# Fitting a minibinder to a Helicobacter suis hydrogenase expression/formation protein

This site on the hydrogenase expression/formation protein of Helicobacter suis poses a mixed chemical problem. Greasy side chains from strands and a neighbouring helix lie among acidic residues and exposed backbone groups, so a binder has to cover the hydrocarbon without leaving polar atoms buried and unpaired.

Target sequence: MCLAIPSKVIALKDNVAILETMGVQREASLDLMEEEVKVGDFVLLHIGFVVSKIDTADALESLKLYAQMIANMGDDA

Starting minibinder, 92 residues: SRREMMEALKEEMDELYEENRDEFQKELDEAKKNGASDKEIKRLEVYIDMGDERYDKFEMVFEKFIKKDSYSKTVELAAQHLTLFMRILMKR

All structures and outcomes here come from computed predictions of the interface, and none from measurement.

At the start, the binder's second helix runs past the target's Asp31–Glu34 loop and over the strands carrying Leu44, His46 and Val51. Its third helix lies along the target helix that includes Asp58 through Met73.

## Phenylalanine in place of Tyr47, aspartate in place of Leu84

These edits likely make a looser binder than the starting design, which stays. Phe47 still touches target Val51 and Ser52 but has no hydroxyl to bond to the Val51 backbone. On the third helix, Leu84 rests against target Glu61, Ser62 and Leu65, whereas aspartate only grazes Leu65 and brings negative charge to an acidic helix. Either edit could account for the loss.

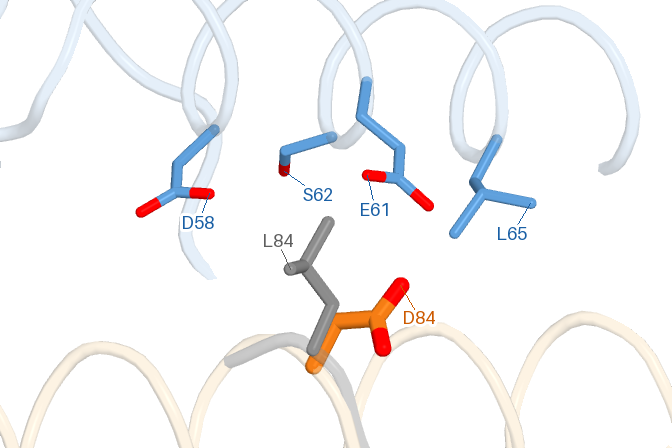
Aspartate in place of Leu84 near target Asp58, Glu61, Ser62 and Leu65, with the old side chain gray, the new one orange and target residues blue. Each close-up shows one of several predicted models, with close polar atoms joined by dashes; only those that persist from model to model count as bonds in the text.

## Lysine in place of Glu40, isoleucine in place of Val46

With these second-helix edits, the complex is predicted to form more readily. Glu40 sits close to the like charge of target Glu34, and lysine, though it hardly reaches that residue, plausibly relieves the repulsion. Binder Ser37 now hydrogen-bonds to the same glutamate. Ile46 meets target His46 and Val51 as valine did, while binder Asp49 loses its bond to that histidine. The credit cannot be divided, and both edits carry forward.

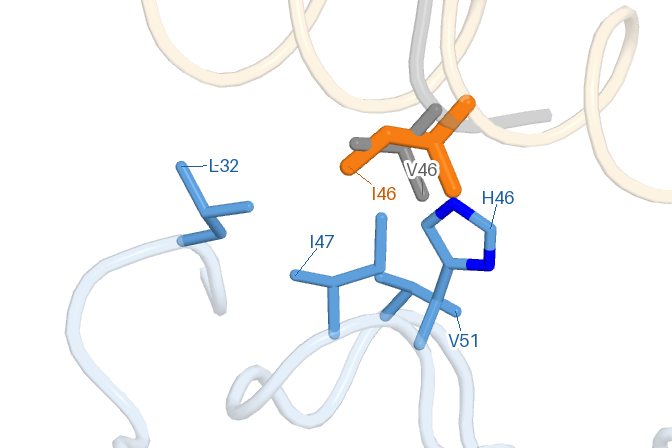
Isoleucine in place of Val46, with target Leu32, His46, Ile47 and Val51.

## Isoleucine in place of Lys57

In this mutant, modelled binding rises over the best design so far, and the edit is kept. Neither side chain holds a steady target contact from this second-helix position in the comparison. Binder His81 gains contact with target Tyr66, but the contacts offer no direct explanation.

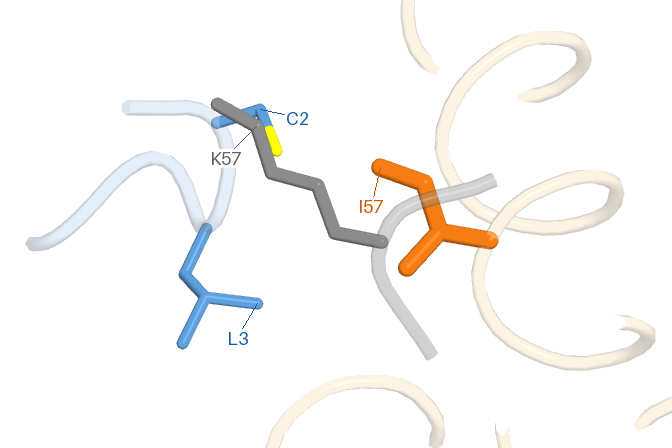
Isoleucine in place of Lys57, with target Cys2 and Leu3.

## Lysine in place of Arg54, phenylalanine in place of Arg92

The takeaway here is that predicted binding improves, so both edits join the best design so far. At the binder's C-terminus, Arg92 only brushes target Ser52, whereas phenylalanine settles against Leu44, Ser52 and Ile54. Lys54 gives up arginine's bond to the target Cys2 backbone and just reaches Leu3 and Ala4. Covering the greasy strand surface with a ring is an attractive explanation, though this mutant does not isolate it.

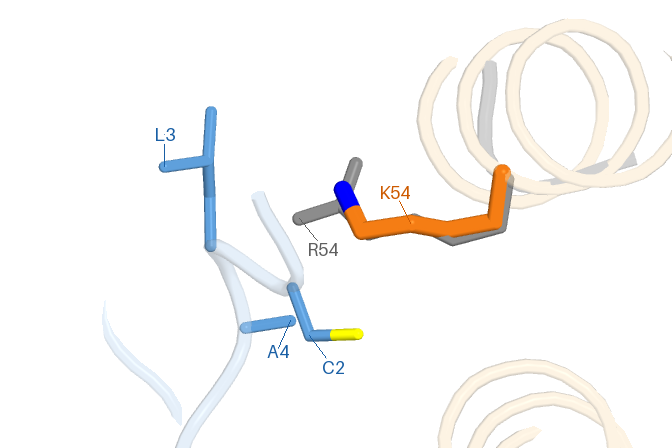
Lysine in place of Arg54, beside target Cys2, Leu3 and Ala4.

## Serine in place of Asn20, arginine in place of Lys42

This pair likely makes a much looser binder than the best design so far and is dropped. Position 20, on the first helix, has no steady target contact either way, and Arg42 leans on target Leu32 as lysine did. Binder Phe92 loses touch with target Ile54, but that hardly explains so large a fall.

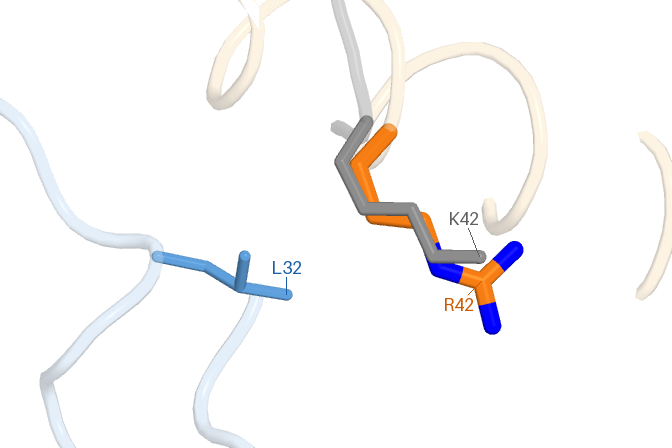
Arginine in place of Lys42, beside target Leu32.

## Serine in place of Arg43

Upon this edit, the complex is expected to form far less readily. From the second helix, Arg43 lies against target Leu32, bonds to its backbone and makes a salt bridge with Glu34. Serine retains only a glancing contact with Leu32. As a lone edit, it gives good reason to think that this acidic loop rewards arginine's reach and charge. Arg43 stays.

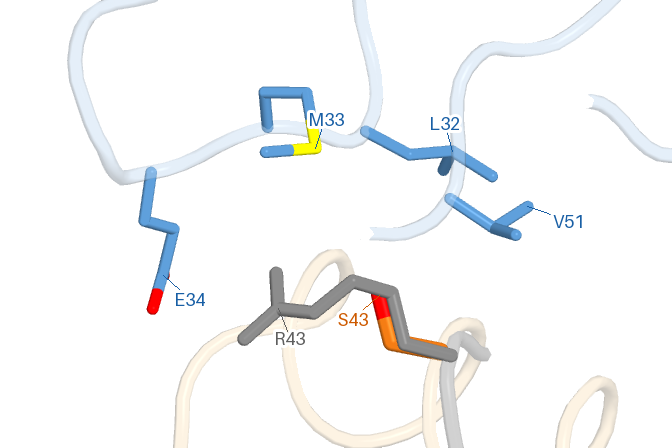
Serine in place of Arg43, with target Leu32, Met33, Glu34 and Val51.

## Serine in place of Arg43, valine in place of Ile46

With these tried together, modelled binding drops far below the best design so far, and neither is kept. Ser43 does bond to the target Leu32 backbone this time, and Val46 keeps the contacts with target His46 and Val51. The salt bridge is still missing, which suggests that a backbone bond alone cannot replace arginine.

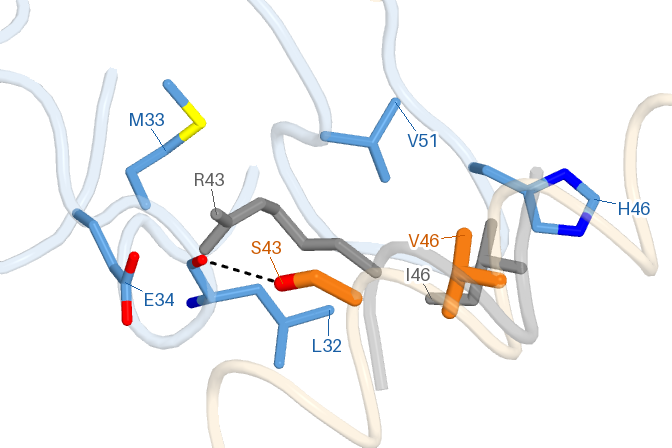
Serine in place of Arg43 and valine in place of Ile46, with target Leu32, Glu34, His46 and Val51.

## Valine in place of Ile46, glutamate in place of Lys73

The upshot is that predicted binding deteriorates sharply, and the mutant is set aside. Val46 still meets target His46 and Val51, and Glu73, on the third helix, still meets target Asn72. Binder Ser37 and Lys39, however, lose their bonds to target Glu34 and Asp31. Reversing a positive charge beside an acidic target may also hurt, but the effects cannot be separated.

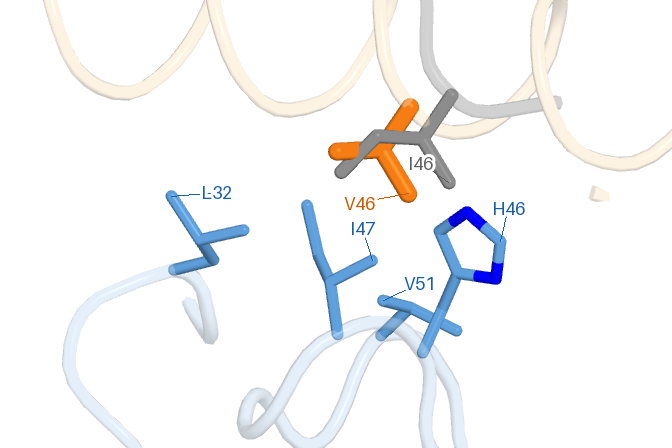
Valine in place of Ile46, with target Leu32, His46, Ile47 and Val51.

## Valine in place of His81, lysine in place of Leu82

These third-helix edits likely make a far looser binder and are not kept. His81 hydrogen-bonds to both the side chain and backbone of target Ser62 while nestling against Leu65 and Tyr66. Leu82 has no steady target contact. The mutant cannot be placed reliably on the target, so any reason is tentative: valine cannot make histidine's bonds, and lysine might disturb the binder's own packing.

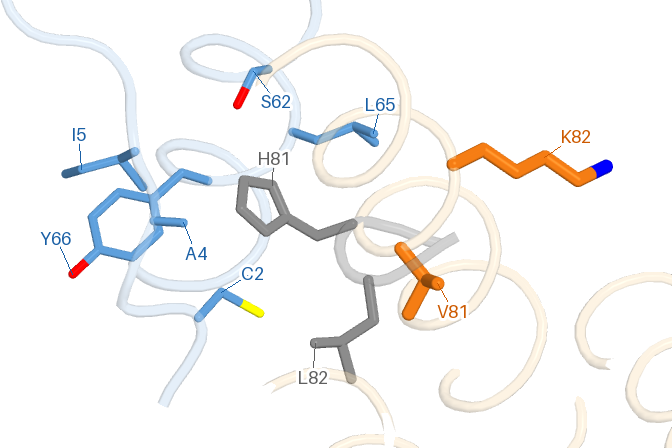
Valine in place of His81 and lysine in place of Leu82, laid onto the earlier design's pose near target Ser62, Leu65 and Tyr66.

## Arginine in place of Gln80, histidine in place of Phe92

After these edits, the complex is predicted to form about as readily, leaving the best design so far unchanged. Arg80 rests on target Leu65 as glutamine did. His92 loses phenylalanine's contacts with target Leu44 and Ile54 and only skims Ser52. Either the terminal phenyl ring matters less than it appears to, or Arg80 compensates.

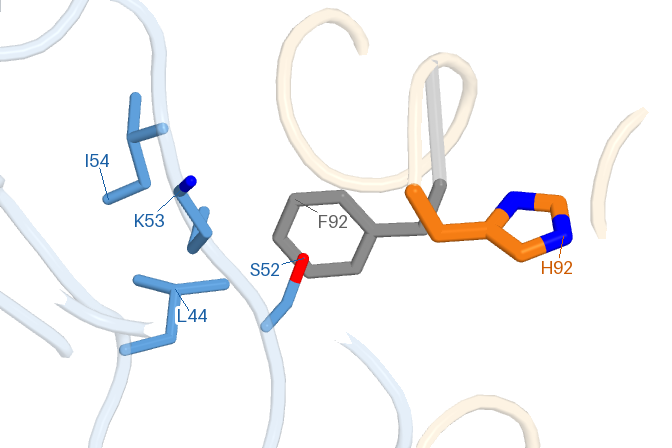
Histidine in place of Phe92, with target Leu44, Ser52, Lys53 and Ile54.

## Tryptophan in place of Ile88

With this third-helix edit, computed binding drops steeply, so Ile88 stays. Isoleucine fits against target Ile54 and Asp58, and tryptophan adds Pro6, Leu44 and Ser62. Yet across the interface, binder Ser37 and Lys39 lose their bonds to the acidic loop. The bulky ring may shift how the binder sits, a reminder that touching more residues need not mean fitting better.

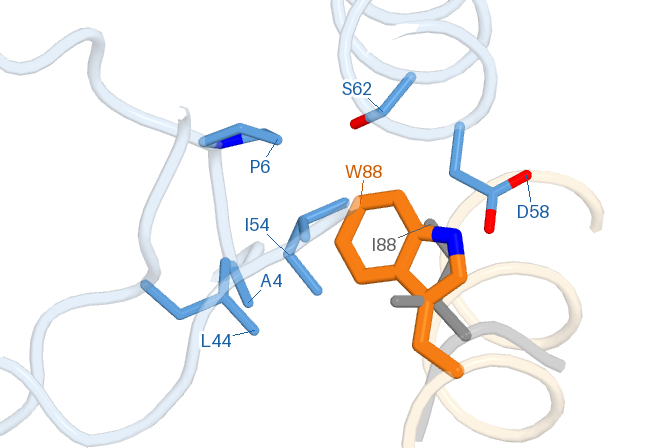
Tryptophan in place of Ile88, among target Pro6, Leu44, Ile54, Asp58 and Ser62.

## Valine in place of Leu77, valine in place of Ile88

The result is that predicted binding deteriorates greatly, and both edits are discarded. Val77 keeps target Gln68 and Met69 but trades Asn72 for Leu65. Val88 keeps target Asp58 and no longer reaches Ile54. Shorter side chains probably leave the third helix less snug. Together with the tryptophan mutant, this hints that position 88 is sensitive to size, though Val77 may share the blame.

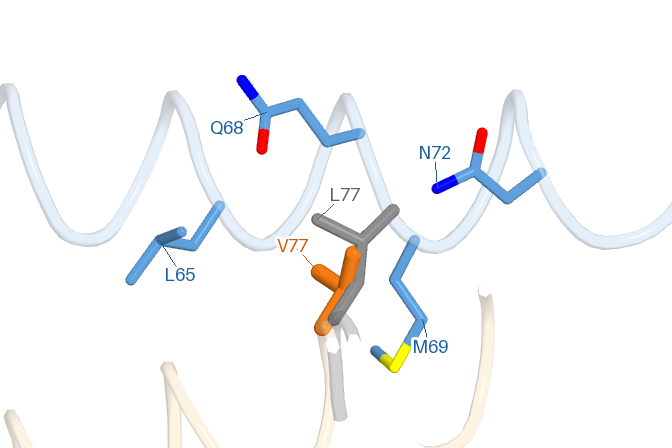
Valine in place of Leu77, with target Leu65, Gln68, Met69 and Asn72.

## Tyrosine in place of Lys39, isoleucine in place of Tyr47

These second-helix edits likely loosen binding a great deal and are not carried forward. Tyr39 still touches target Asp31 and Leu32 but loses lysine's bond to the Asp31 backbone and its contact with Glu34. Ile47 touches target Val51 without bonding to its backbone, and loses Ser52. Each edit removes a hydrogen bond that plausibly helps position the helix.

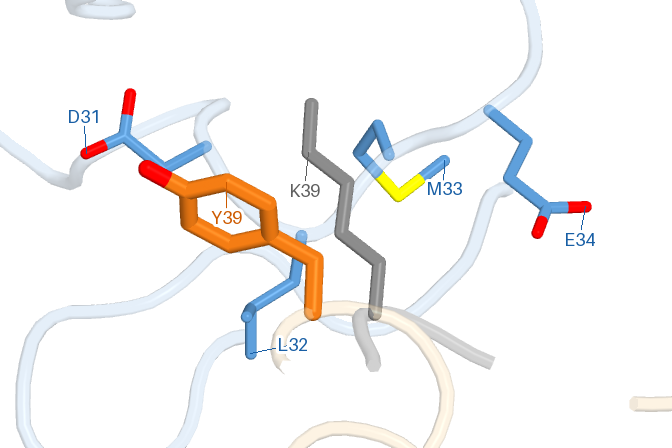
Tyrosine in place of Lys39, beside target Asp31, Leu32, Met33 and Glu34.

## Arginine in place of Lys54, asparagine in place of His81

With this pair, the modelled complex forms much less readily, and the best design so far stands. Arg54 gains a bond to the target Ala4 backbone. Asn81 bonds to the target Leu65 backbone but gives up histidine's hold on Ser62 and Tyr66. Polarity alone seems insufficient at position 81, although the arginine may contribute to the loss.

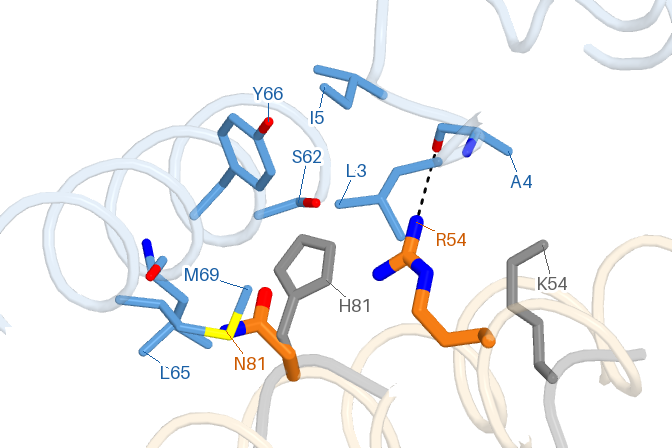
Asparagine in place of His81 and arginine in place of Lys54, with target Leu3, Ala4, Ser62, Leu65 and Tyr66.

## Leucine in place of Lys39, aspartate in place of Ser72

In this mutant binding drops, according to the model, and neither edit is retained. Leu39 keeps target Leu32 but loses Asp31 and Glu34. In the binder loop before the third helix, Ser72 hydrogen-bonds to target Asp76, whereas aspartate finds no lasting partner. Both edits make the binder more negative near target carboxylates, a plausible cost.

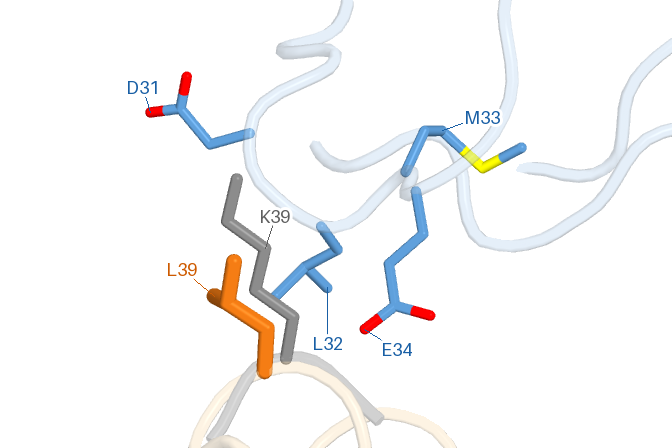
Leucine in place of Lys39, beside target Asp31, Leu32, Met33 and Glu34.

## Glycine in place of Arg43, phenylalanine in place of Tyr47

The takeaway for this pair is that predicted binding deteriorates severely, so it is dropped. No trustworthy bound arrangement emerges, and the new contacts are unknown. On chemical grounds, glycine removes the salt bridge to target Glu34 and may weaken the helix, while phenylalanine removes the hydroxyl that bonds to the target Val51 backbone.

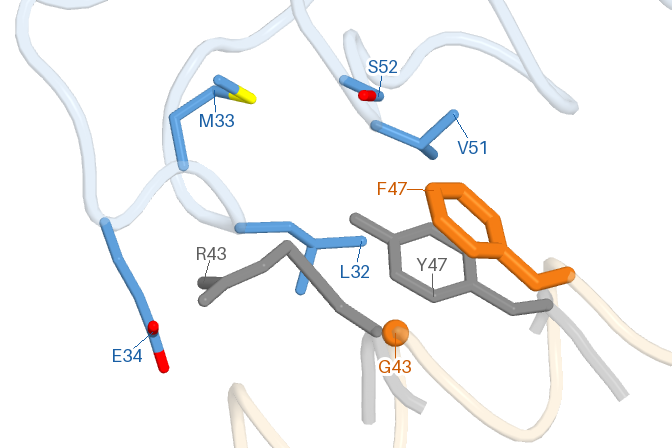
Glycine in place of Arg43 and phenylalanine in place of Tyr47, with target Leu32, Glu34, Val51 and Ser52.

## Tyrosine in place of Lys73, leucine in place of His81

These edits likely give a much looser binder than the best design so far and are left behind. Tyr73 makes only faint contact with target Asn72 and Asp76, where lysine rested against Asn72. Leu81 meets target Leu65, Tyr66 and Met69 but cannot hydrogen-bond to Ser62. Valine, asparagine and leucine at 81 all point to the value of histidine's Ser62 bonds, though each comes with a second edit.

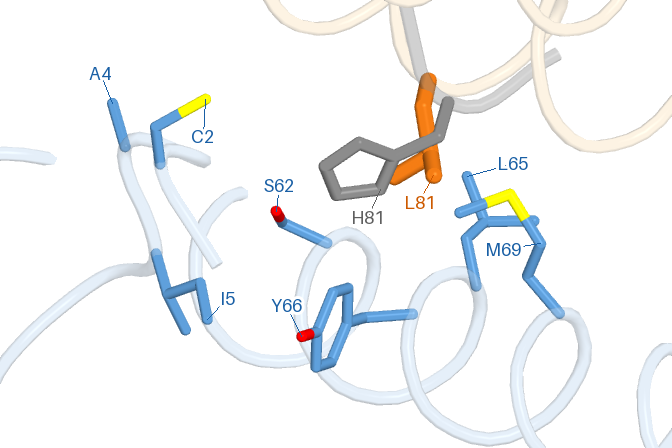
Leucine in place of His81, with target Ser62, Leu65, Tyr66 and Met69.

## Histidine in place of Lys42, methionine in place of Glu53

Upon these second-helix edits, the complex is predicted to form far less readily, and neither is kept. His42 preserves the contact with target Leu32, and Met53 just reaches target His46, where glutamate had no steady partner. Elsewhere, binder Ser37, Lys39 and Phe92 lose contacts with target Glu34, Asp31 and Ile54, respectively. The edited side chains themselves explain little.

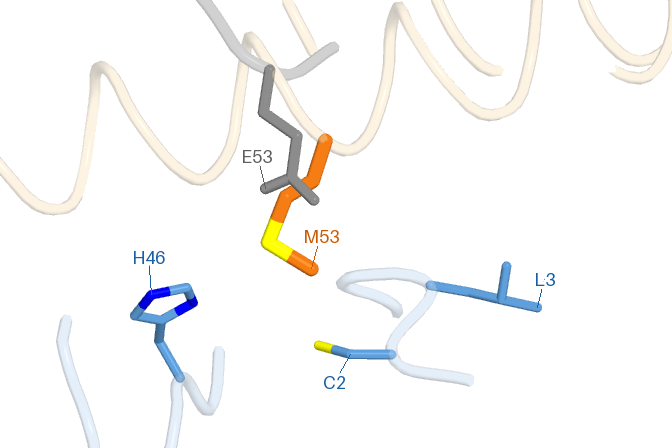
Methionine in place of Glu53, with target Cys2, Leu3 and His46.

## Leucine in place of Ile57, leucine in place of Lys91

With both leucines, computed binding drops a long way, and the best design so far remains. In that design Ile57 touches target Met1, whereas Leu57 only grazes target Met69. At the end of the third helix, Leu91 forfeits lysine's salt bridge with target Asp58 and finds no steady contact. The lost charge pair is a reasonable suspect, but position 57 has already mattered on its own.

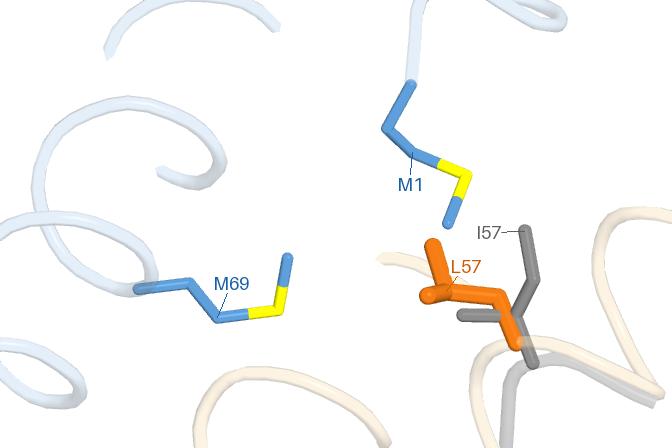
Leucine in place of Ile57, with the old binder laid onto the new pose near target Met1 and Met69.

## The resulting design and what the target wants

The best design overall is the fourth mutant, which is predicted to bind far better than the start. It carries lysine in place of Glu40, isoleucine in place of Val46, lysine in place of Arg54, isoleucine in place of Lys57 and phenylalanine in place of Arg92, and its interface is modelled with confidence.

Final sequence: SRREMMEALKEEMDELYEENRDEFQKELDEAKKNGASDKKIKRLEIYIDMGDEKYDIFEMVFEKFIKKDSYSKTVELAAQHLTLFMRILMKF

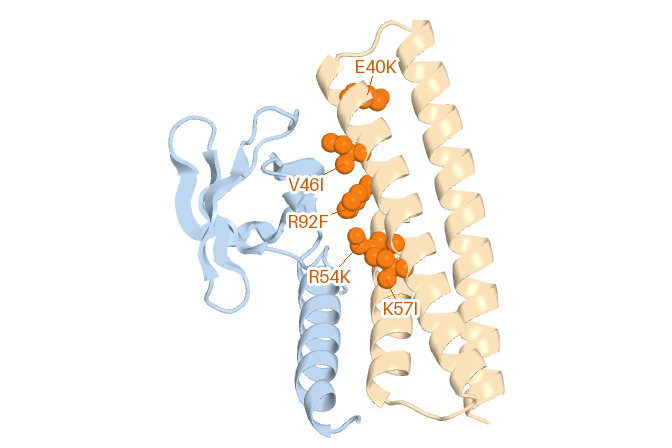
The whole final complex, with the target pale blue, the binder pale orange and side chains that differ from the start as orange spheres.

The predictions favor positive side chains facing the target's acids. The clearest case is binder Arg43, which pairs with target Glu34 and bonds to the loop backbone. Paired edits also support Lys39 and Lys40 near that loop, and Lys91 opposite target Asp58.

Between these charges, they favor hydrophobic side chains of fitting size: Ile46 over target His46 and Val51, Leu77 and Leu84 along the target helix, and Ile88 against target Ile54. Isoleucine is preferred to lysine at binder position 57, for unclear reasons, while Phe92 covers the strands but may be replaceable. They also appear to favor rings that both pack and hydrogen-bond, with Tyr47 at the target Val51 backbone and His81 at target Ser62.

The changes to avoid, on these predictions, are above all a short side chain at 43 and a very bulky one at 88. Less directly, the mutants argue against placing carboxylates near the target's acids, trimming the third helix's hydrophobic residues, and trading a hydrogen bond or salt bridge for plain hydrocarbon.